Researcher: The target is HypA from Eubacteriales, a hydrogenase maturation factor. Its sequence is: MHELGLVCQVVKTVDEVMAENNLTELDEIVLQVGEMSDVVPKFLEEAWQATAPTTEYPDAKMTVEVMPALAKCLDCGYEGHVKTFVPDCPICSSGNLKIVSGKQFDIKEIVAK

The starting design is a 64-residue minibinder: SEAIINFFPDGILIIADDGRAFFFSYSGEGHHAHELSPEEIEQLSEEMRAAMLAARRRLRERQQ

Structure prediction before any mutation:
């Protein structure tokens, strides 16, 4: 499962940060996930539920912030939301877009002690 | 004690529950976060400052 591998990578990063800062208990992980990514938030949450019991932090919760698909049209100057799959400009139908948000998969923050 | 850790492209910002702020630069030579001085706090980007203030508020709320 694609999302399971991503969760494993998140846990690895969190483990490193926790160890380097002498933190031992994790309460929350907040992720930013772009809606143009191939990551499905519900599957990511399910992957976390399956993985959490195997970690040092079985009671930690994972929160997913979905980041909108935003682009700038280089032909007509539109700035705003675009379709997440095969986007084109909603004003002029151009495919000449600069994607400014929607492809992220990042850890935003953790809450720990 | 509790902390909120915020991730940025160039490092991490760590906020302790007493309000102290620490920064670890990915490009620095050290392996440990350093406590930010008042002068360094004034030099934070708008994004980092907003994250610090939000973290301080959240930590105070969680203690009530």
């Amino acid at each position: 499962m694609h999302e399971l591998g991503l969760v494993c990578q998140v846990v690895k990063t969190v483990d490193e940060v926790m160890a380097e800062n002498n933190l031992t208990e994790l309460d929350e992980i907040v992720l930013q996930v772009g809606e143009m990514s191939d990551v499905v938030p519900k599957f990511l949450e399910e992957a976390w539920q399956a993985t959490a019991p195997t970690t040092e932090y079985p009671d930690a919760k994972m929160t997913v912030e979905v980041m909108p698909a935003l682009a700038k049209c280089l032909d007509c100057g539109y700035e705003g939301h675009v379709k997440t799959f095969v986007p084109d400009c909603p004003i002029c139908s151009s495919g000449n877009l600069k994607i400014v948000s929607g492809k992220q998969f990042d850890i935003k923050e953790i809450v720990a002690k | 004690s509790e902390a909120i850790i915020n991730f940025f492209p160039d490092g991490i910002l760590i906020i302790a529950d007493d309000g102290r702020a620490f920064f670890f630069s990915y490009s620095g030579e050290g392996h440990h976060a350093h406590e930010l001085s008042p002068e360094e706090i004034e030099q934070l980007s708008e994004e980092m400052r907003a994250a610090m203030l939000a973290a301080r508020r959240r930590l105070r709320e969680r203690q009530q």

Where does it sit?

Modeller: Its first strand pairs with the target strand around Lys108 to Ala112, beside a target helix carrying Val17 and Asn21. The structures and binding effects may be plausible, but all are computed rather than measured.

Researcher: The first variant has Ile5Val and Asn6Phe, both in that binder strand. Ile5 rests against target Val17 and Ile110, while Asn6 grazes Lys108 and Glu109. What happens?

Modeller: It is a better predicted binder and becomes the working design. Val5 leaves Val17 but keeps its packing and backbone hydrogen bond with Ile110, and Phe6 lies against Glu109. Binder Ile14 meets target Asn21, while binder Arg58 loses its salt bridge to Glu28. The ring may bury more surface, but neither edit can be credited alone.

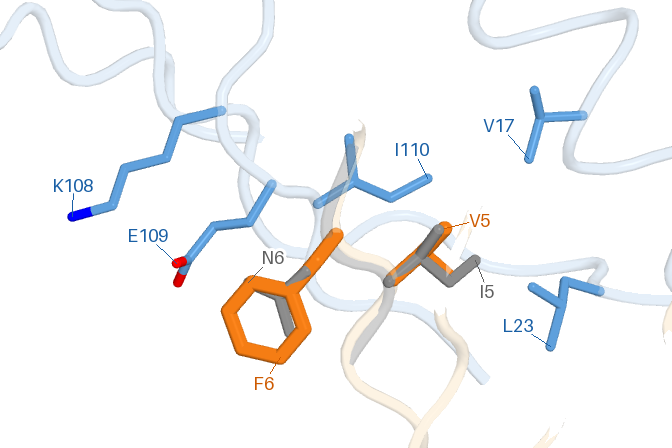
Ile5Val and Asn6Phe, with old side chains gray, new ones orange, and target residues including Val17, Glu109 and Ile110 blue. Here and below, any dashes link polar atoms that lie close in one sampled model; the text counts only contacts that most of the models share.

Researcher: What about Ala3Ile with Phe7Leu? Ala3 pairs with target Ala112 through the backbone. Phe7 pairs with Lys108 and nestles among Val17, Ile107, Glu109 and Ile110.

Modeller: Together they are computed to be very unfavorable, and no reliable complex emerges. Leucine may underfill the ring's space, though isoleucine could also crowd position 3.

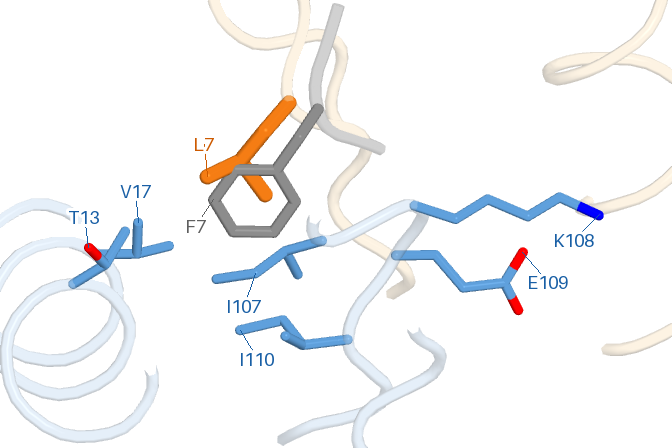
Phe7Leu near target Val17, Ile107 and Ile110.

Researcher: And Ala33Thr, in a binder loop that just brushes target Asn21?

Modeller: It is computed to be about neutral, so alanine stays. Threonine hydrogen-bonds to Asn21, perhaps merely replacing bonds to water.

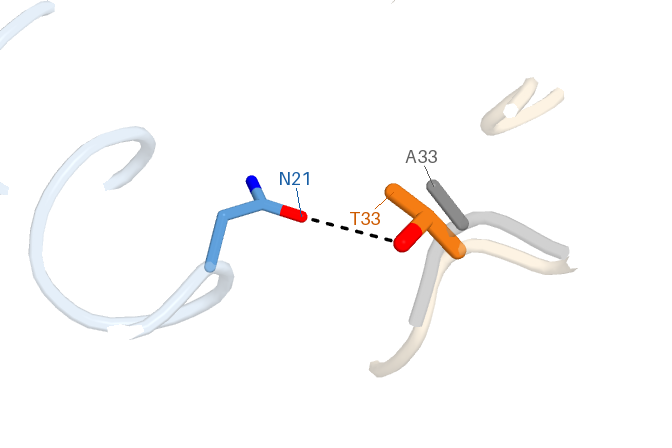
Ala33Thr beside target Asn21.

Researcher: Phe23Leu in the binder's third strand comes with His34Val in a loop. Neither old residue consistently touches the target. How does that fare?

Modeller: The pair is computed to be favorable, and both edits carry forward. Neither new residue makes lasting contact, but binder Ala33 gains a backbone hydrogen bond to target Asn21. The loop may settle differently.

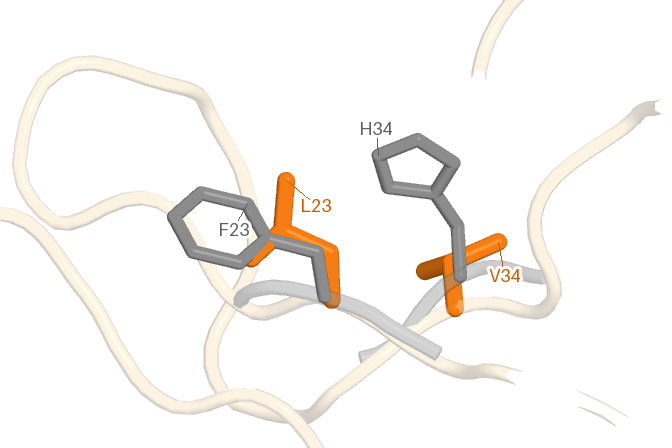
Phe23Leu and His34Val, with no target residue close enough to show.

Researcher: What of Ile4Met with Val5Asp? Ile4 leans on target Glu109, and Val5 on Ile110.

Modeller: This is a far poorer predicted binder, with no dependable placement. A likely cost is burying aspartate's charge against a hydrophobic surface, although methionine may contribute.

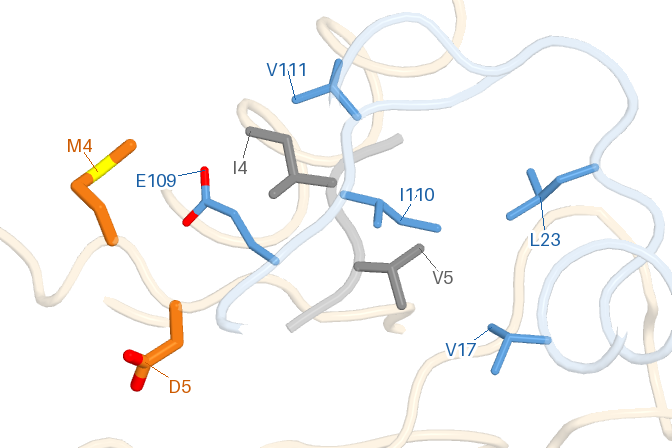
Ile4Met and Val5Asp laid onto the earlier design's pose, near target Val17, Glu109 and Ile110.

Researcher: Suppose Ile4Met comes with Glu2Asn instead? Binder Glu2, in the opening loop, touches target Val111 and Lys113, near the like-charged Asp27.

Modeller: That is computed to be strongly unfavorable, and the binder's position becomes uncertain. Any relief of repulsion seems outweighed, possibly by lost packing at either position.

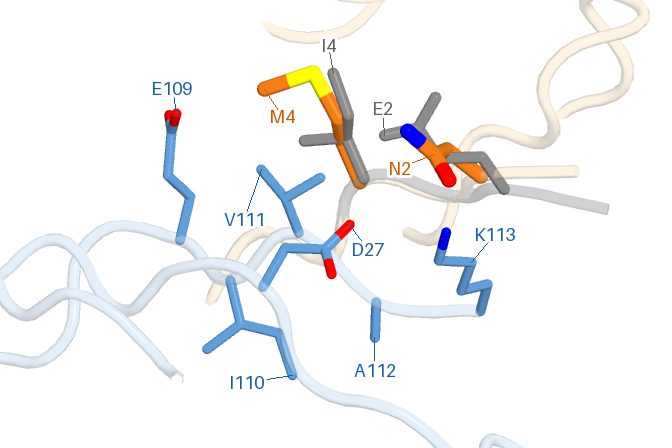
Glu2Asn and Ile4Met near target Asp27, Glu109, Val111 and Lys113.

Researcher: How about Val5Tyr and Ala33Ser, replacing residues that contact target Ile110 and Asn21, respectively?

Modeller: The variant is a much poorer predicted binder. Tyr5 keeps the backbone pairing and touches target Asn21, Leu23 and Ile110, and binder Arg62 gains a salt bridge to Asp27. However, binder positions 14 and 33 both lose Asn21. The bulky ring may displace them, though serine's part is unresolved.

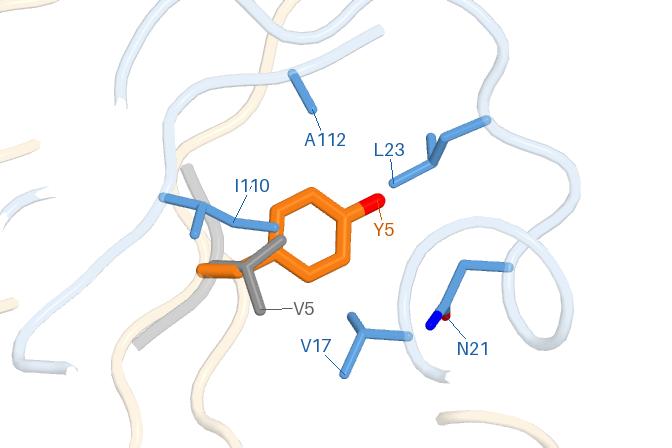
Val5Tyr among target Asn21, Leu23 and Ile110.

Researcher: And Ala3Val alone, where alanine offers just its backbone bond to target Ala112?

Modeller: It is computed to be favorable and joins the working design. Valine keeps that bond and adds packing against target Leu23 and Ala112. Its branched side chain suits a strand and probably fills space alanine leaves empty.

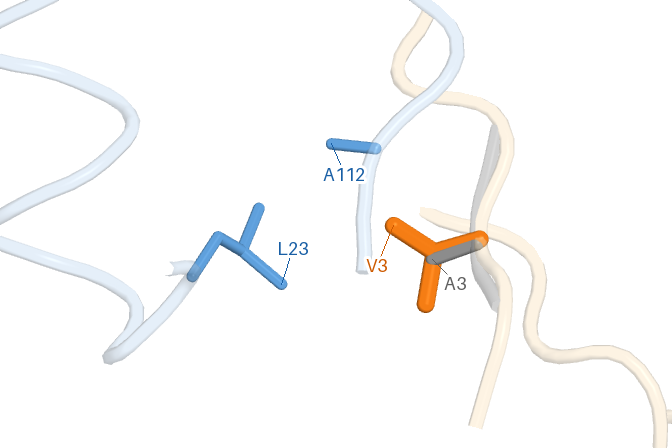
Ala3Val beside target Leu23 and Ala112.

Researcher: Ser25Asp and Ser37Thr alter the binder's third strand and a loop, at positions without stable target contacts. Any effect?

Modeller: Predicted binding is essentially unchanged, and neither is kept. Both stay out of the interface. Binder His31 now touches target Glu20, without evident benefit.

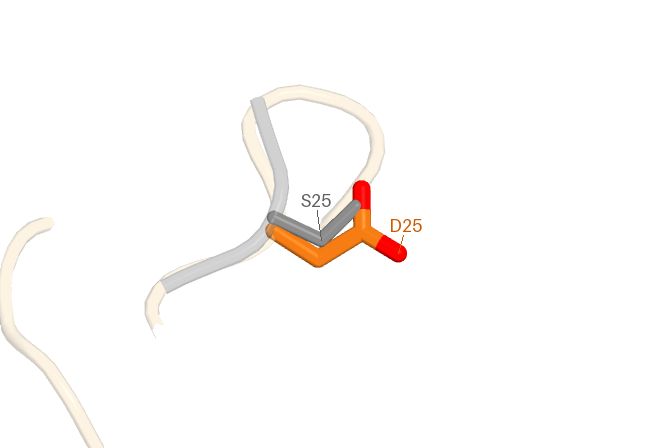
Ser25Asp, with no target residue within drawing range.

Researcher: What about Ile41Gln, in the binder's first helix, where isoleucine has no regular target partner?

Modeller: It is a comparable predicted binder, so Ile41 remains. Glutamine finds no partner either, and the return of the salt bridge from binder Arg58 to target Glu28 brings no clear gain.

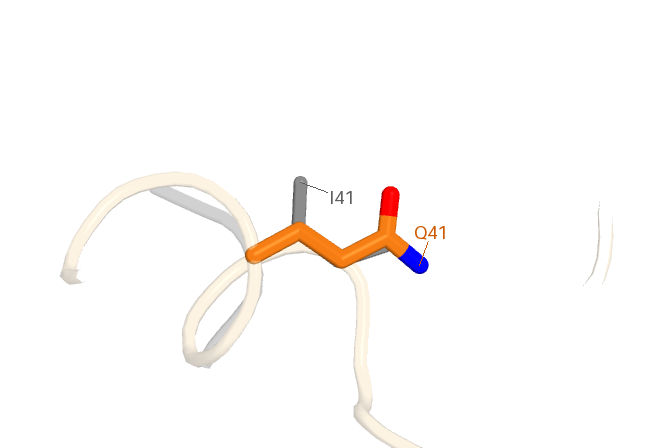
Ile41Gln, with no target residue near enough to appear.

Researcher: Next come Ile4Asn and Ala33Glu. Ile4 rests on target Glu109, and Ala33 bonds to Asn21. What is predicted?

Modeller: The combination is computed to be highly unfavorable. Asn4 hydrogen-bonds to Glu109, but Glu33 loses Asn21, and binder Val3 no longer packs against Ala112. The new polar bond apparently cannot repay these losses, which either edit might cause.

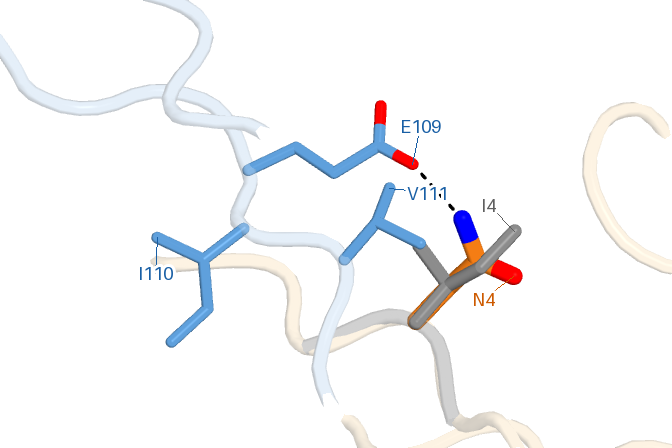
Ile4Asn near target Glu109, Ile110 and Val111.

Researcher: And Ile4Met by itself, at that same contact with target Glu109?

Modeller: It gives a poorer predicted binder. Methionine packs against target Val111 instead, and binder Ala33 loses its bond to Asn21. Isoleucine, branched close to the backbone, may steady the strand better than either methionine or asparagine.

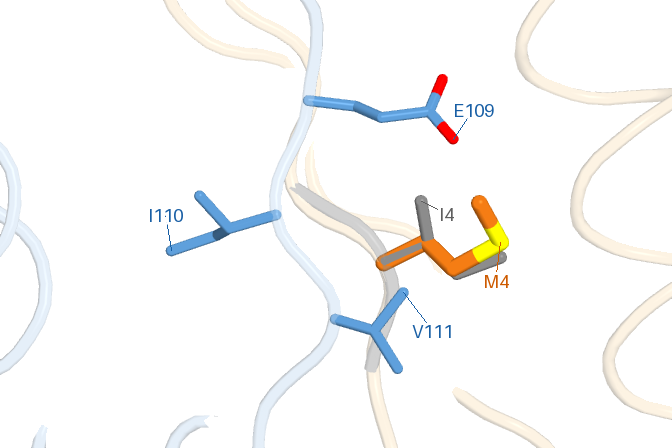
Ile4Met alongside target Glu109 and Val111.

Researcher: What follows from Val5Asn with His32Leu? Val5 sits against target Ile110, while the loop residue His32 skims Glu20 and Asn21.

Modeller: A far poorer predicted binder, with no trustworthy arrangement on the target. Alongside the aspartate variant, this suggests that position 5 dislikes polar groups even when uncharged, though both variants carry a second edit.

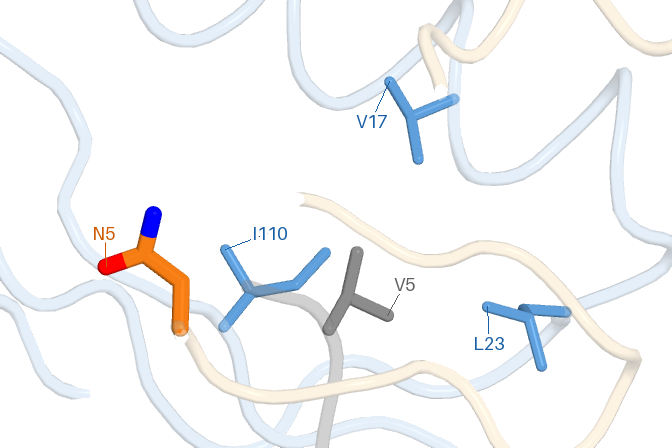
Val5Asn laid onto the earlier design's pose, near target Val17, Leu23 and Ile110.

Researcher: How does Phe24Thr fare? This third-strand binder residue has no persistent target contact.

Modeller: It is computed to be roughly neutral and is not adopted. Thr24 also stays clear. Binder His31 gains packing against target Val17 and backbone hydrogen bonds to Glu20 and Asn21, so extra contacts need not improve predicted binding.

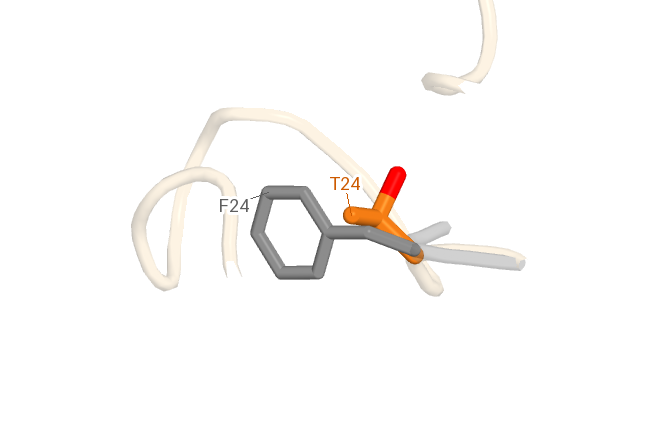
Phe24Thr, with no target residue close enough to draw.

Researcher: Arg58Glu reverses a charge in the binder's second helix, where arginine forms a salt bridge with target Glu109. What happens?

Modeller: Predicted binding hardly changes, and Arg58 stays. Glu58 now faces a like charge in Glu109. Water may screen the pair, muting attraction and repulsion alike.

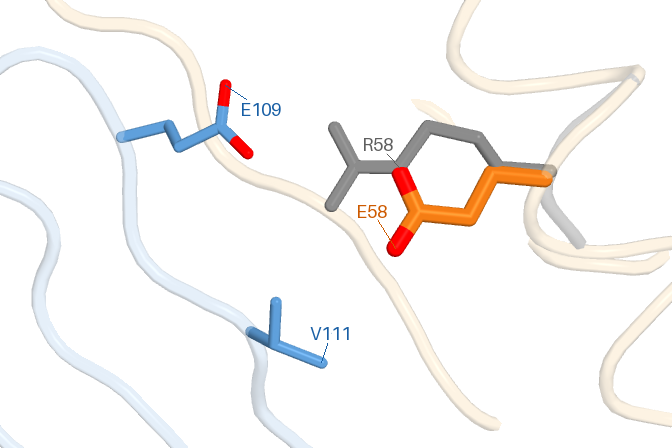
Arg58Glu near target Glu109 and Val111.

Researcher: And Val5Ile with Phe6Arg, where the old side chains lie against target Ile110 and Glu109?

Modeller: This is a similar predicted binder, so the working design stands. Ile5 adds target Val17, and Arg6 rests on Lys108. Binder Ile4 gains Val111, and salt bridges to target Asp27 and Glu28 return. Meanwhile, binder Glu2, Ile12 and Ile14 lose Lys113, Val17 and Asn21, respectively. The gains and losses may cancel.

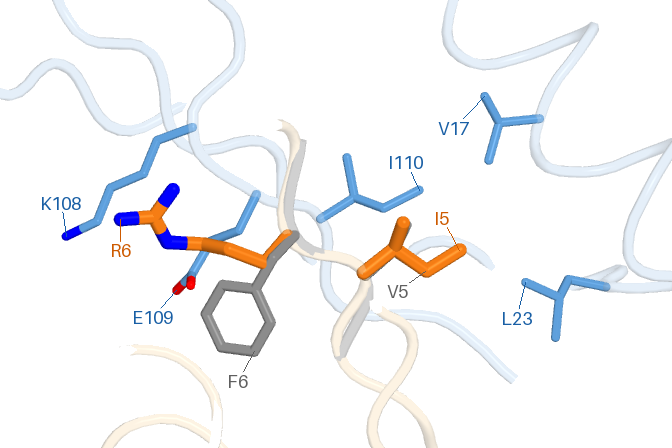
Val5Ile and Phe6Arg near target Val17, Lys108, Glu109 and Ile110.

Researcher: What about Val3Glu, where valine fits against target Leu23 and Ala112?

Modeller: The edit is computed to be unfavorable. Glutamate keeps the backbone bond and touches Leu23, but loses the packing against Ala112. Its charge probably suits this nonpolar spot poorly.

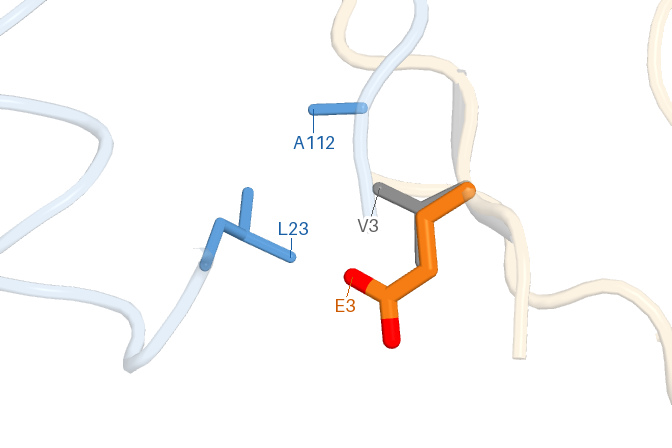
Val3Glu beside target Leu23 and Ala112.

Researcher: Which design comes out best overall?

Modeller: The one carrying Ala3Val, Ile5Val, Asn6Phe, Phe23Leu and His34Val. It is a far better predicted binder than the start, with a confidently modelled interface: SEVIVFFFPDGILIIADDGRAFLFSYSGEGHHAVELSPEEIEQLSEEMRAAMLAARRRLRERQQ

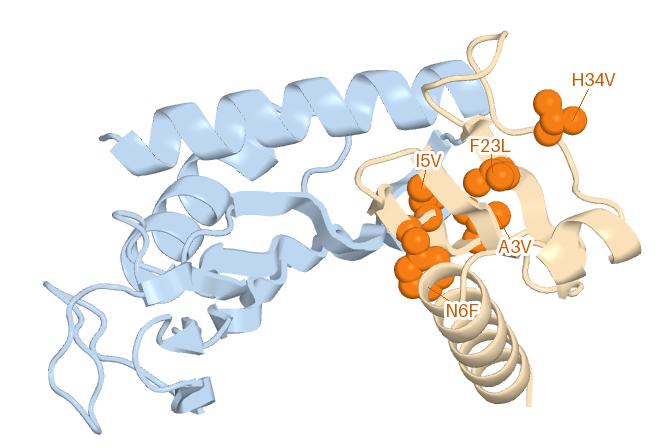
The final complex, with the target pale blue, the binder pale orange, and side chains that differ from the start as orange spheres.

Researcher: So what does this target want from a binder?

Modeller: The predictions favor a strand whose positions 3, 5 and 7 pair through the backbone with target Ala112, Ile110 and Lys108, while laying hydrophobic side chains along the surface formed by Leu23, Ile110 and Val17. That means valine at 3, valine or isoleucine at 5, and probably phenylalanine at 7. Between them, isoleucine is favored at 4, while position 6 seems more tolerant. Binder Ile12, Ile14 and the Ala33 backbone add contacts with the target helix.

The predictions argue against glutamate at 3 and methionine at 4 and, less directly because those edits come in pairs, against asparagine at 4 and polar or bulky aromatic residues at 5. Peripheral salt bridges and extra loop contacts appear to count for less than a snug, well-paired strand.